Substitutions in a nanobody against a bacterial ubiquitin Mut7-C domain-containing protein

Target, possibly a single domain of the protein: MVKVKLHLHLARFGEMGNKEFTINYEENMTLESLLKKLRIPKEEVGMFVVNGRWQDKNYIILDKDSIEIFPVYLGG

Starting nanobody (VHH): QVQLVESGGGSVQAGGSLRLSCVASGDTFRIFLMGWFRQAPGKEREGVAALLVEDGRTYYADSVKGRFTVSLDNAKNTVYLQMNSLKPEDTALYYCAAMVLLSSSDSDENYFQYWGQGTQVTVSA

Modelled complex:
Amino acid sequence: MVKVKLHLHLARFGEMGNKEFTINYEENMTLESLLKKLRIPKEEVGMFVVNGRWQDKNYIILDKDSIEIFPVYLGG
Amino acid sequence: QVQLVESGGGSVQAGGSLRLSCVASGDTFRIFLMGWFRQAPGKEREGVAALLVEDGRTYYADSVKGRFTVSLDNAKNTVYLQMNSLKPEDTALYYCAAMVLLSSSDSDENYFQYWGQGTQVTVSA
Repeated sequence: MVKVKLHLHLARFGEMGNKEFTINYEENMTLESLLKKLRIPKEEVGMFVVNGRWQDKNYIILDKDSIEIFPVYLGG
Repeated sequence: QVQLVESGGGSVQAGGSLRLSCVASGDTFRIFLMGWFRQAPGKEREGVAALLVEDGRTYYADSVKGRFTVSLDNAKNTVYLQMNSLKPEDTALYYCAAMVLLSSSDSDENYFQYWGQGTQVTVSA
């Protein structure tokens, strides 16, 4: 199982509307492919954190990973 | 509006240190996340370090962990990036960014991300 936390408005893409949830581990799944699975537009994501480390979209998710996803906007 | 102003960039030899500062100013609001990004010529902008303001958690890219430290001085609304053991590969334009909440409710989606204009860091061999 992989833990996922969606920050701020990204929480609306969560499983059953929850900002924190788990997903099944899948071999060779990247953070980018996770976004597609969750239907999160890639342009709404500013930062991926895995097990407390900032990772890029090409990080390959491991079983029991804890993932946090933060949004980004271009402001004012 | 929030304005972010970086300072502290410059040229150093490999193995040297620099300390970047980012001062946030503007109207009253809550800063959720502050961080540093960098962009080298011909490359995409990449995240370097970030600090979650509510509890002080810090996050680092693998390429800088152990060498860079991000910190916050709440009294001065200033985020620092201490860069030690610098390498030529660290040469880039460094940007400060802040994610700001406009209301007390997280569910309102009222937030903005602000960027500084960047400060150049050049590390020679």

The site is a strand surface of the target that includes M47, V49, E68, F70 and P71. It is bordered by L8 and H9, the loop around R53 and W54, and the tail from V72 to G76. The binder's CDR1 sits by target L8 and F70, CDR2 and nearby framework cover the W54 side, and CDR3 runs along the tail. Numbering is sequential along each chain, with no antibody scheme.

All structures and binding changes here come from computer prediction, and none has been measured. Each candidate carries substitutions in the binder and is compared with the current lead, initially the starting design, which it replaces only if predicted to bind better.

The first candidate is F32L+E109N. In CDR1, F32 packs against target L8 and F70, while E109 in CDR3 rests on target H9. Once the pair is in the sequence, affinity is predicted to be lower. The model finds no reliable placement for the binder, so the new contacts are unknown. Leucine may fill the space by target L8 less well than a ring does, though the loss of the glutamate could also matter.

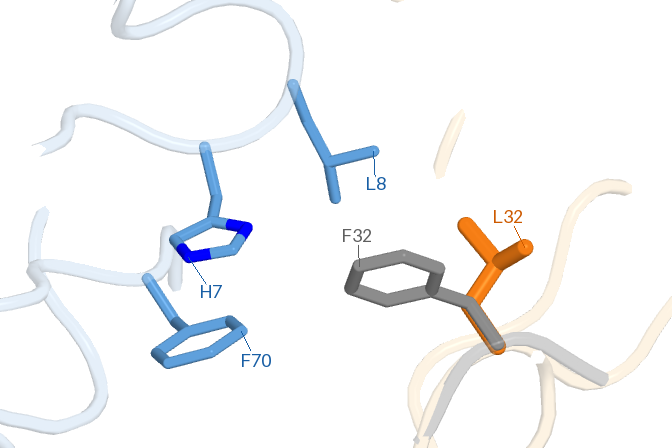
Binder F32L beside target H7, L8 and F70, with the old side chain gray, the new one orange and target residues blue. Here and below, any dashes link polar atoms that lie close in one sampled model; the text counts only contacts that most of the models share.

In L33R+L101F+Y111F, the CDR1 residue L33 lies on target M47 and F70. In CDR3, L101 touches target L8, and Y111 packs against target L8, H9, P71 and Y73 while hydrogen bonding to H9. The predicted takeaway is that binding deteriorates. No dependable pose emerges. Arginine at 33 is a plausible cause, since burying a charge against methionine and phenylalanine is costly.

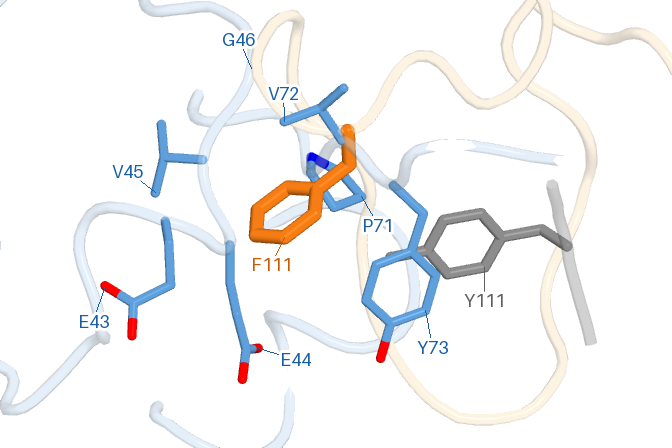
Binder Y111F, laid onto the earlier design's pose, with target E43 to G46 and P71 to Y73.

F32M+Y59V+Y111L replaces three aromatics: F32 on target L8 and F70, the CDR2 residue Y59 on target V49 and G52, and Y111 on the patch around target H9 and P71. Should these be adopted, the target is expected to be held more weakly. The binding geometry is uncertain. The new side chains are hydrophobic but smaller, and together they may leave too much surface uncovered.

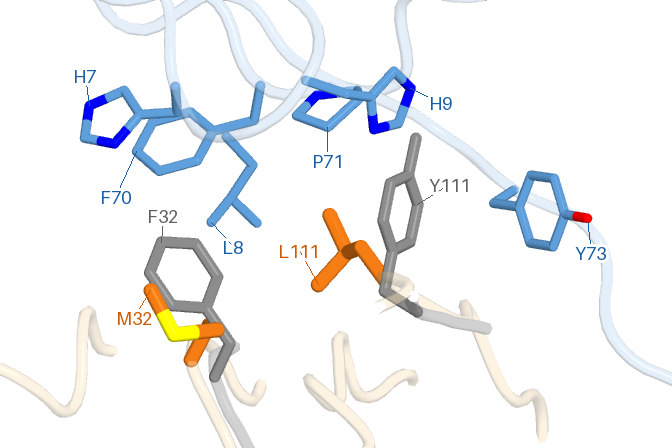
Binder Y111L and F32M with target H7, L8, H9, F70, P71 and Y73.

L52V+Q113E alters L52 in CDR2, which only grazes target F70, and Q113 in CDR3, which lies against target V72 and Y73. Once both are made, the modelled binder grips more loosely than the current lead. Its position is unresolved. Valine shortens the reach toward target F70, and glutamate brings a charge to a largely nonpolar stretch, so either could be responsible.

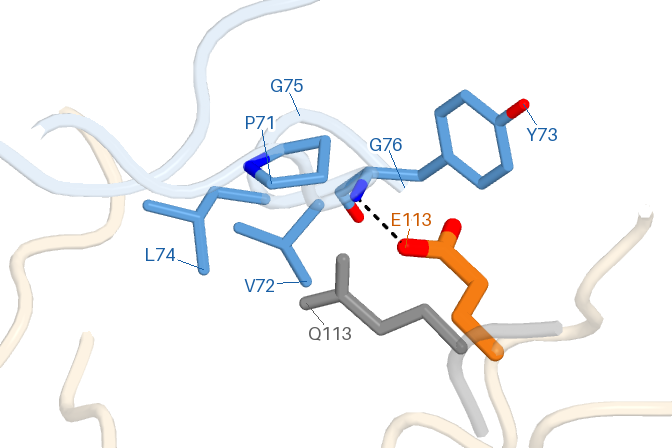
Binder Q113E beside the target segment from P71 to G76.

A50K+Y59D+Q113R changes A50 in CDR2, tucked against target M47 and W54, along with Y59 on target V49 and G52, and Q113 on target V72 and Y73. The model estimates that this diminishes binding, and it offers no trustworthy pose. Each substitution puts a charge on a packing surface, and lysine probably needs far more room than alanine leaves.

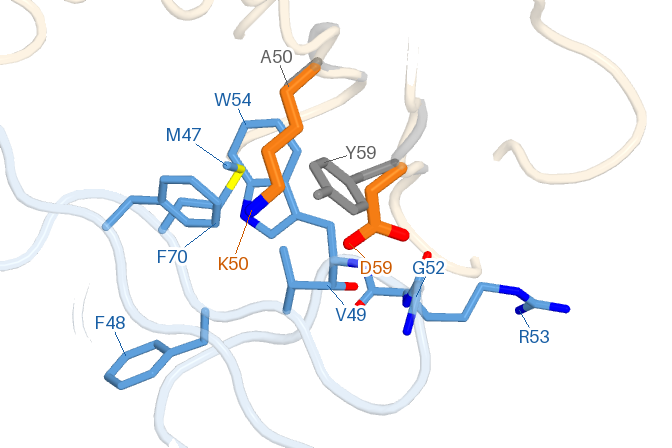
Binder Y59D and A50K, laid onto the earlier design's pose, near target M47, V49, R53, W54 and F70.

L33F+L101A+Y114W involves L33 on target M47 and F70, L101 on target L8, and the CDR3 residue Y114, which just brushes target G76. With these in the sequence, computed affinity is lower. The complex is too uncertain to read. Phenylalanine may crowd position 33 and alanine may give up useful contact at 101, but their effects cannot be separated.

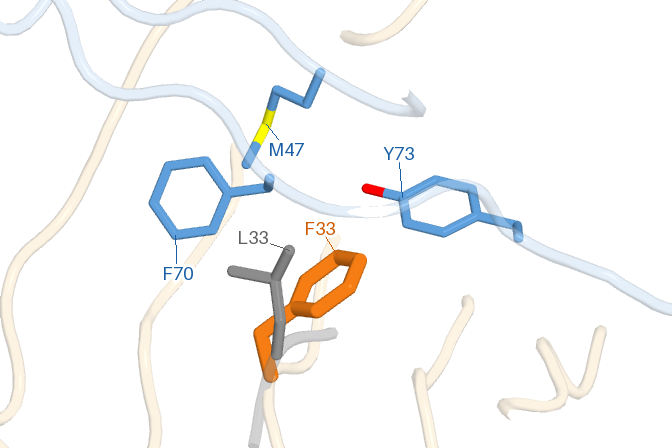
Binder L33F with target M47, F70 and Y73.

M99S+Q113Y changes two CDR3 residues, M99 on target P71 and Q113 on target V72 and Y73. For this pair, the prediction is that binding deteriorates, with no well-defined docking. Serine probably removes nonpolar cover from the target's proline, and tyrosine may be too bulky beside the tail.

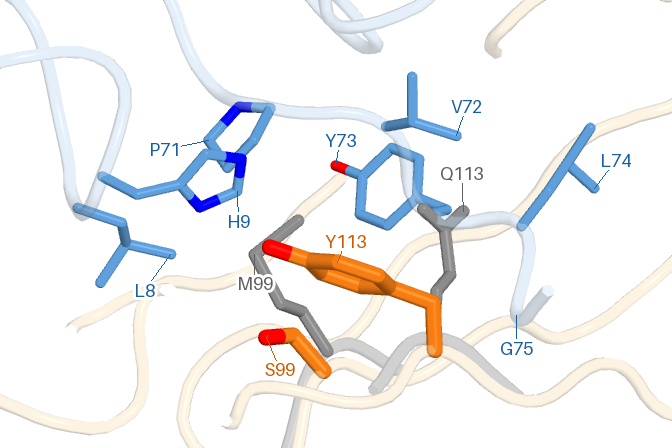
Binder Q113Y and M99S with target L8, H9 and P71 to G75.

In Y59R+F112K, the outgoing Y59 covers target V49 and G52, and F112 in CDR3 leans on target G75. If the pair is adopted, the model has the target held more weakly and cannot settle on an arrangement. Arginine at 59 would sit over a nonpolar patch and near the target's own R53, which may be unfavorable on both counts.

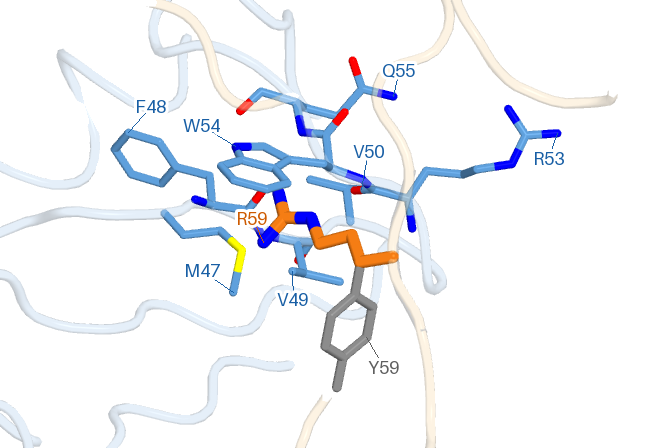
Binder Y59R, laid onto the earlier design's pose, near target M47, V49, R53 and W54.

M99F+D106V+Q113L changes M99 on target P71, Q113 on target V72 and Y73, and D106, a CDR3 residue with no lasting target contact. Once these are made, the predicted grip is looser than the current lead's. Without a credible pose, the cause stays open. All three raise hydrophobicity, which alone does not appear to be enough.

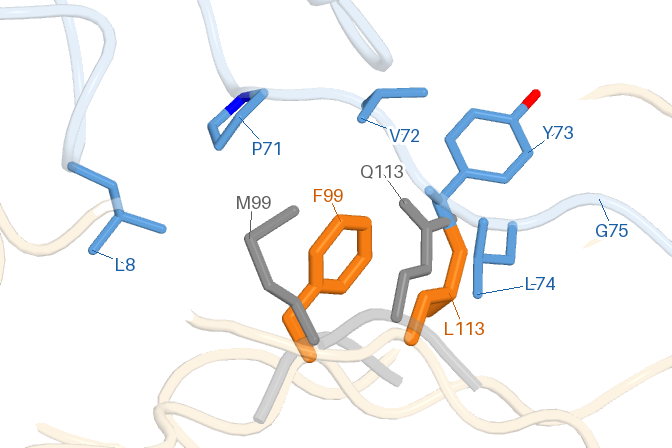
Binder Q113L and M99F with target L8 and P71 to G75.

Y111F+Y114A takes the hydroxyl from Y111, which packs on target L8, H9, P71 and Y73 and hydrogen bonds to H9. It also trims Y114, in faint contact with target G76. The model estimates that binding is essentially unchanged, so the starting design remains the current lead. F111 keeps target L8, H9 and P71 but loses Y73 and the hydrogen bond, and A114 makes no stable contact. The hydroxyl therefore looks dispensable, which points to L33R or L101F in the earlier candidate that included Y111F.

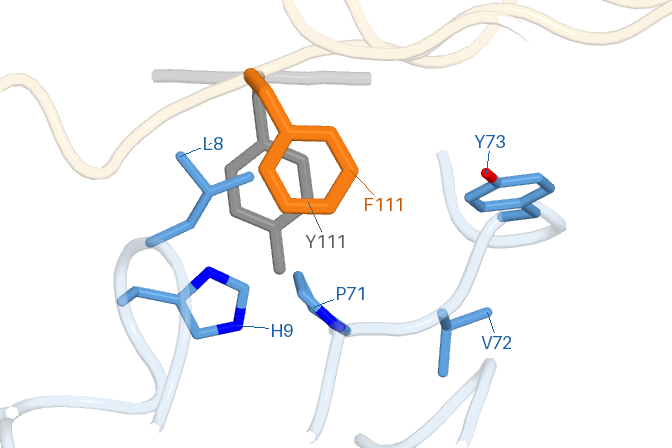
Binder Y111F with target L8, H9, P71, V72 and Y73.

F32L+Y59H changes F32, on target L8 and F70, and Y59, on target V49 and G52. Once both are in the sequence, affinity is expected to be lower. The model cannot place this binder with confidence. F32L has now accompanied two predicted losses, suggesting that position 32 wants its ring, although the more polar histidine may also suit target V49 poorly.

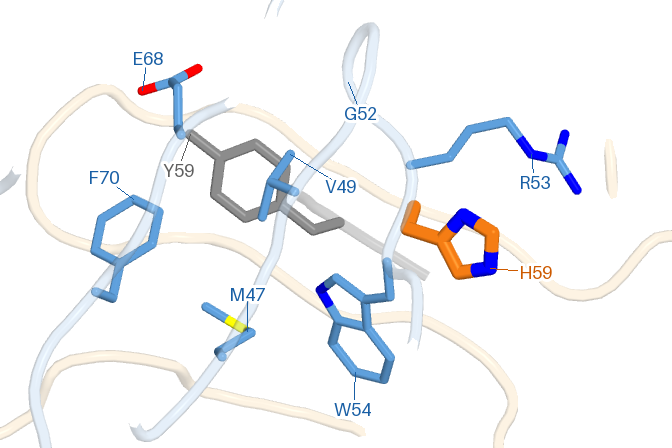
Binder Y59H with target V49, G52, R53, W54 and F70.

L52R+F112I replaces L52, at the edge of target F70, and F112, against target G75. The computed result is that binding deteriorates, and no firm pose is available. Arginine could in principle pair with target E68, but nothing here shows that it does, and its charge may be unwelcome beside F70.

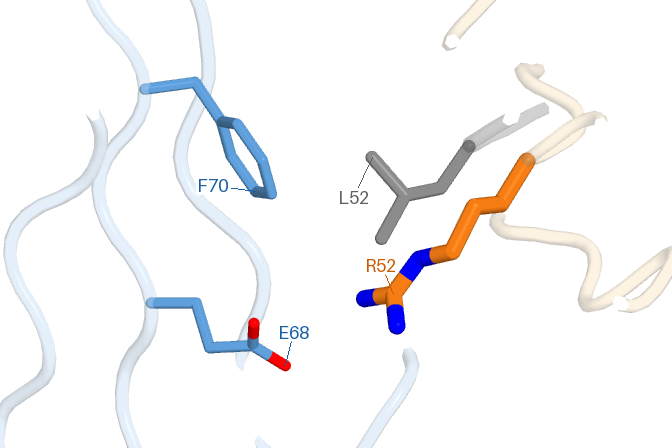
Binder L52R with target E68 and F70.

Y59I+Q113T changes Y59, on target V49 and G52, and Q113, on target V72 and Y73. Should the pair be adopted, the target is predicted to be held more tightly, and this candidate becomes the current lead. I59 packs against target V49, R53 and W54, while T113 only skims target L74. Elsewhere, binder L52 settles onto target F70 and Y111 gains target V72, though M99 leaves target P71. Isoleucine plausibly fits this nonpolar patch better than polar or charged residues do, with more reach than valine. Threonine may suit the tail by being compact, and neither substitution can take sole credit.

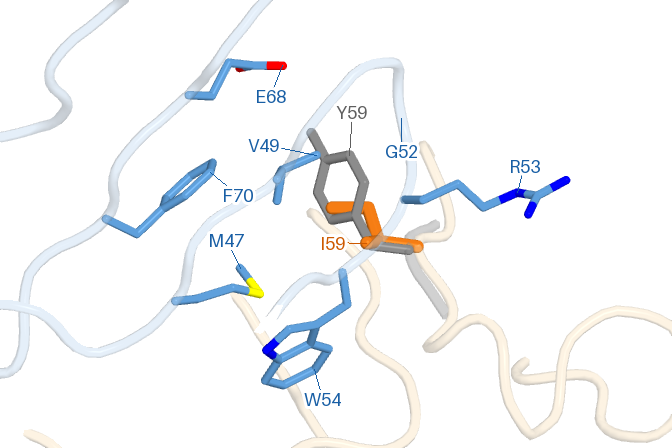
Binder Y59I with target V49, G52, R53, W54 and F70.

L33P+L52T+I59D acts on L33 and L52, both now on target F70, and on I59, against target V49, R53 and W54. Once these are made, the modelled grip is far looser than the current lead's. No convincing pose remains. The likely reason is a broad loss of hydrophobic packing over the target's strands, perhaps compounded by proline distorting the binder's backbone.

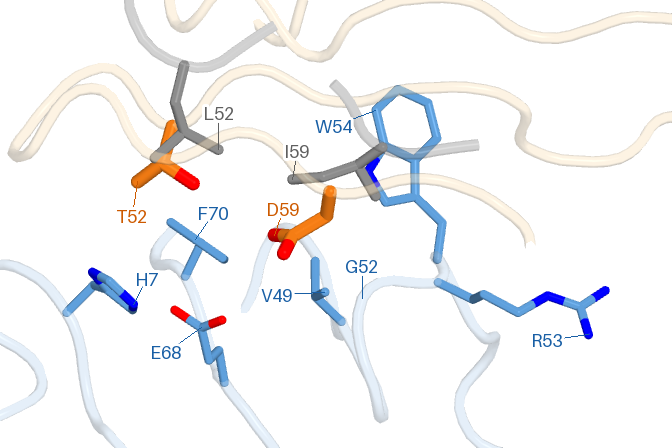
Binder I59D and L52T with target H7, V49, R53, W54 and F70.

F32Y+N110P changes F32, on target L8 and F70, and N110, a CDR3 residue that stays clear of the target. The model estimates little change in binding, so the current lead stands. Y32 keeps both packing partners and adds a hydrogen bond to target H7, while P110 remains out of contact. Binder F37 and A97 pick up target Y73 and M99 regains target P71, but Y111 loses target V72. Keeping the ring seems to be tolerated, though the added contacts bring no clear gain.

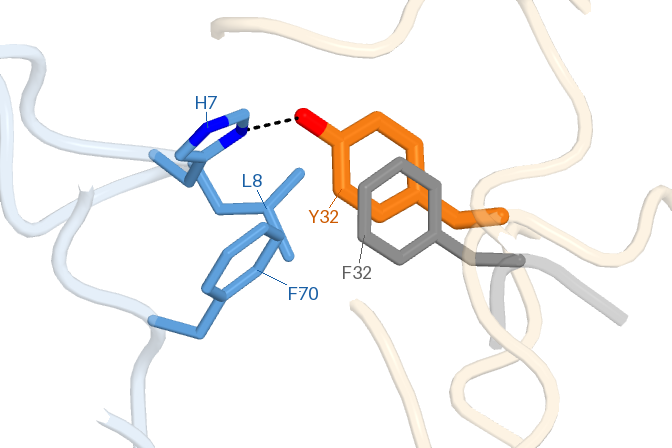
Binder F32Y with target H7, L8 and F70.

S104L+N110P+F112R changes S104 and N110, CDR3 residues with no steady hold on the target, and F112, which in the current lead packs on target L74. With these in the sequence, predicted affinity is about the same, and they are not carried forward. L104 and P110 stay off the target, R112 barely reaches target L74, and binder I59 loses target R53. Position 112 appears exposed enough to accept arginine.

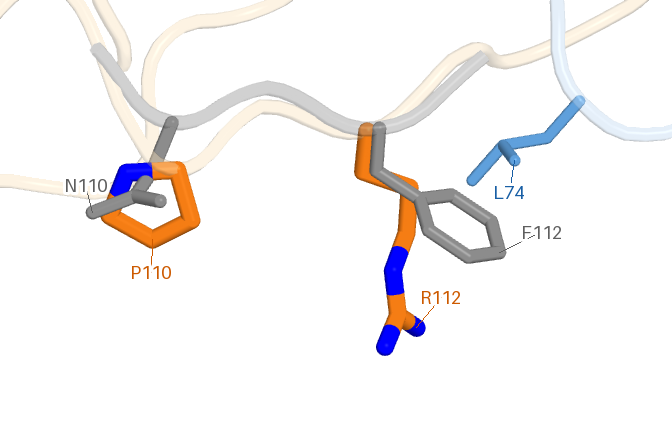
Binder F112R and N110P with target L74.

Y111A+F112R removes two rings. Y111 packs on target L8, H9 and P71 to Y73 and hydrogen bonds to the backbone of V72 and Y73, while F112 rests on target L74. In the prediction, binding holds steady and the current lead stays. A111 only brushes target L8 and Y73, and R112 only brushes target Y73 and G75. Binder L101 gains target L8, which may compensate in part, but the contacts do not explain why so large a deletion costs so little.

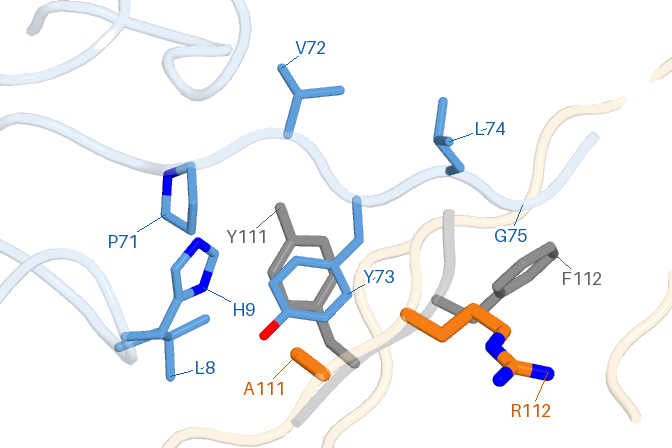
Binder Y111A and F112R with target L8, H9 and P71 to G75.

F32Y+N110P+F112R combines changes to F32 on target L8 and F70, the noncontacting N110, and F112 on target L74. If all three are adopted, the target is expected to be held more tightly, making this the current lead. Y32 hydrogen bonds to target H7 and packs on L8, R112 lies against target G76, and P110 stays off the surface. Binder F37 gains target Y73, I59 trades target R53 for F70, and R57 comes near the like-charged target K5. F112R is the only addition to the neutral F32Y+N110P, yet it gave no gain with other partners, so the benefit probably depends on the combination.

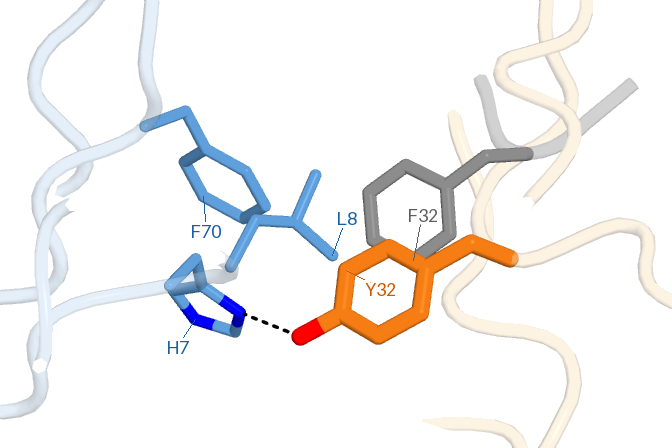
Binder F32Y beside target H7, L8 and F70.

M99F+S107P changes M99, now on target Y73, and S107, a CDR3 residue without stable target contact. Once both are made, the binder is predicted to grip more tightly than the current lead, and it takes over. F99 packs against target L8, M47, P71 and Y73, so its ring plausibly fills a hydrophobic hollow that methionine only partly occupied. P107 makes no contact but could stiffen the loop. The earlier loss with M99F came with different partners in the starting design, so any benefit may depend on context.

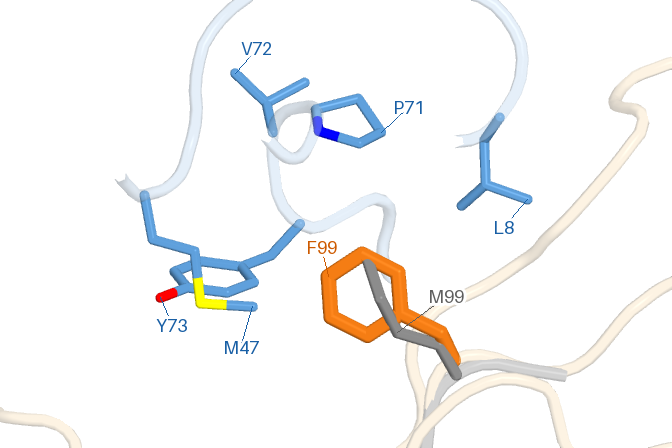
Binder M99F with target L8, M47, P71, V72 and Y73.

The best design overall is this last one, which carries F32Y+Y59I+M99F+S107P+N110P+F112R+Q113T. It has a confidently modelled interface and is predicted to bind far better than the start.

Final sequence: QVQLVESGGGSVQAGGSLRLSCVASGDTFRIYLMGWFRQAPGKEREGVAALLVEDGRTIYADSVKGRFTVSLDNAKNTVYLQMNSLKPEDTALYYCAAFVLLSSSDPDEPYRTYWGQGTQVTVSA

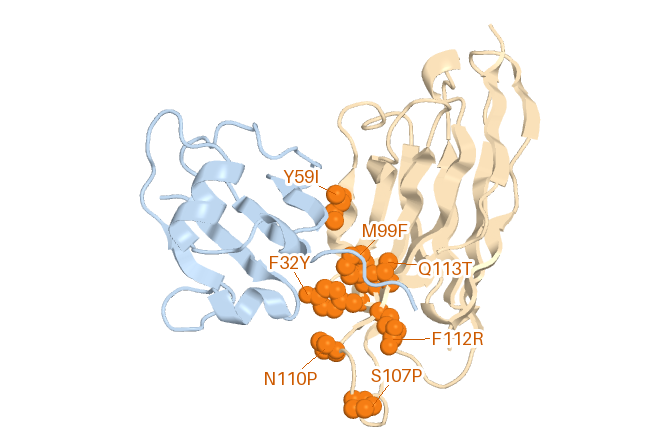
The whole final complex, with the target pale blue, the binder pale orange and side chains that differ from the start shown as orange spheres.

The predictions favor close hydrophobic cover of the target's strands. That means leucine at binder 33 and 52 over target F70, isoleucine at 59 against target V49, W54 and F70, and phenylalanine at 99 among target L8, M47, P71 and Y73. Position 32 does best with an aromatic ring on target L8, and tyrosine there also bonds to target H7. Binder A50 and F37 pack on target W54, though A50 was changed only alongside other residues and F37 never.

Along the target's tail, the predictions favor a compact threonine at binder 113, whose backbone hydrogen bonds with target L74, while framework W115 packs on target Y73. Arginine is accepted at 112, as is proline at 107 and 110, and Y111 seems less essential than its contacts suggest. The rim retains salt bridges from binder R57 to target E68 and from binder D62 to target R53, plus backbone bonds from binder Y60 to target G52 and W54, all untested by substitution. The predictions argue against charges at binder 33, 50, 52, 59 and 113, nonaromatic residues at 32, and bulky ones at 113, with the caution that each was tried only in combination.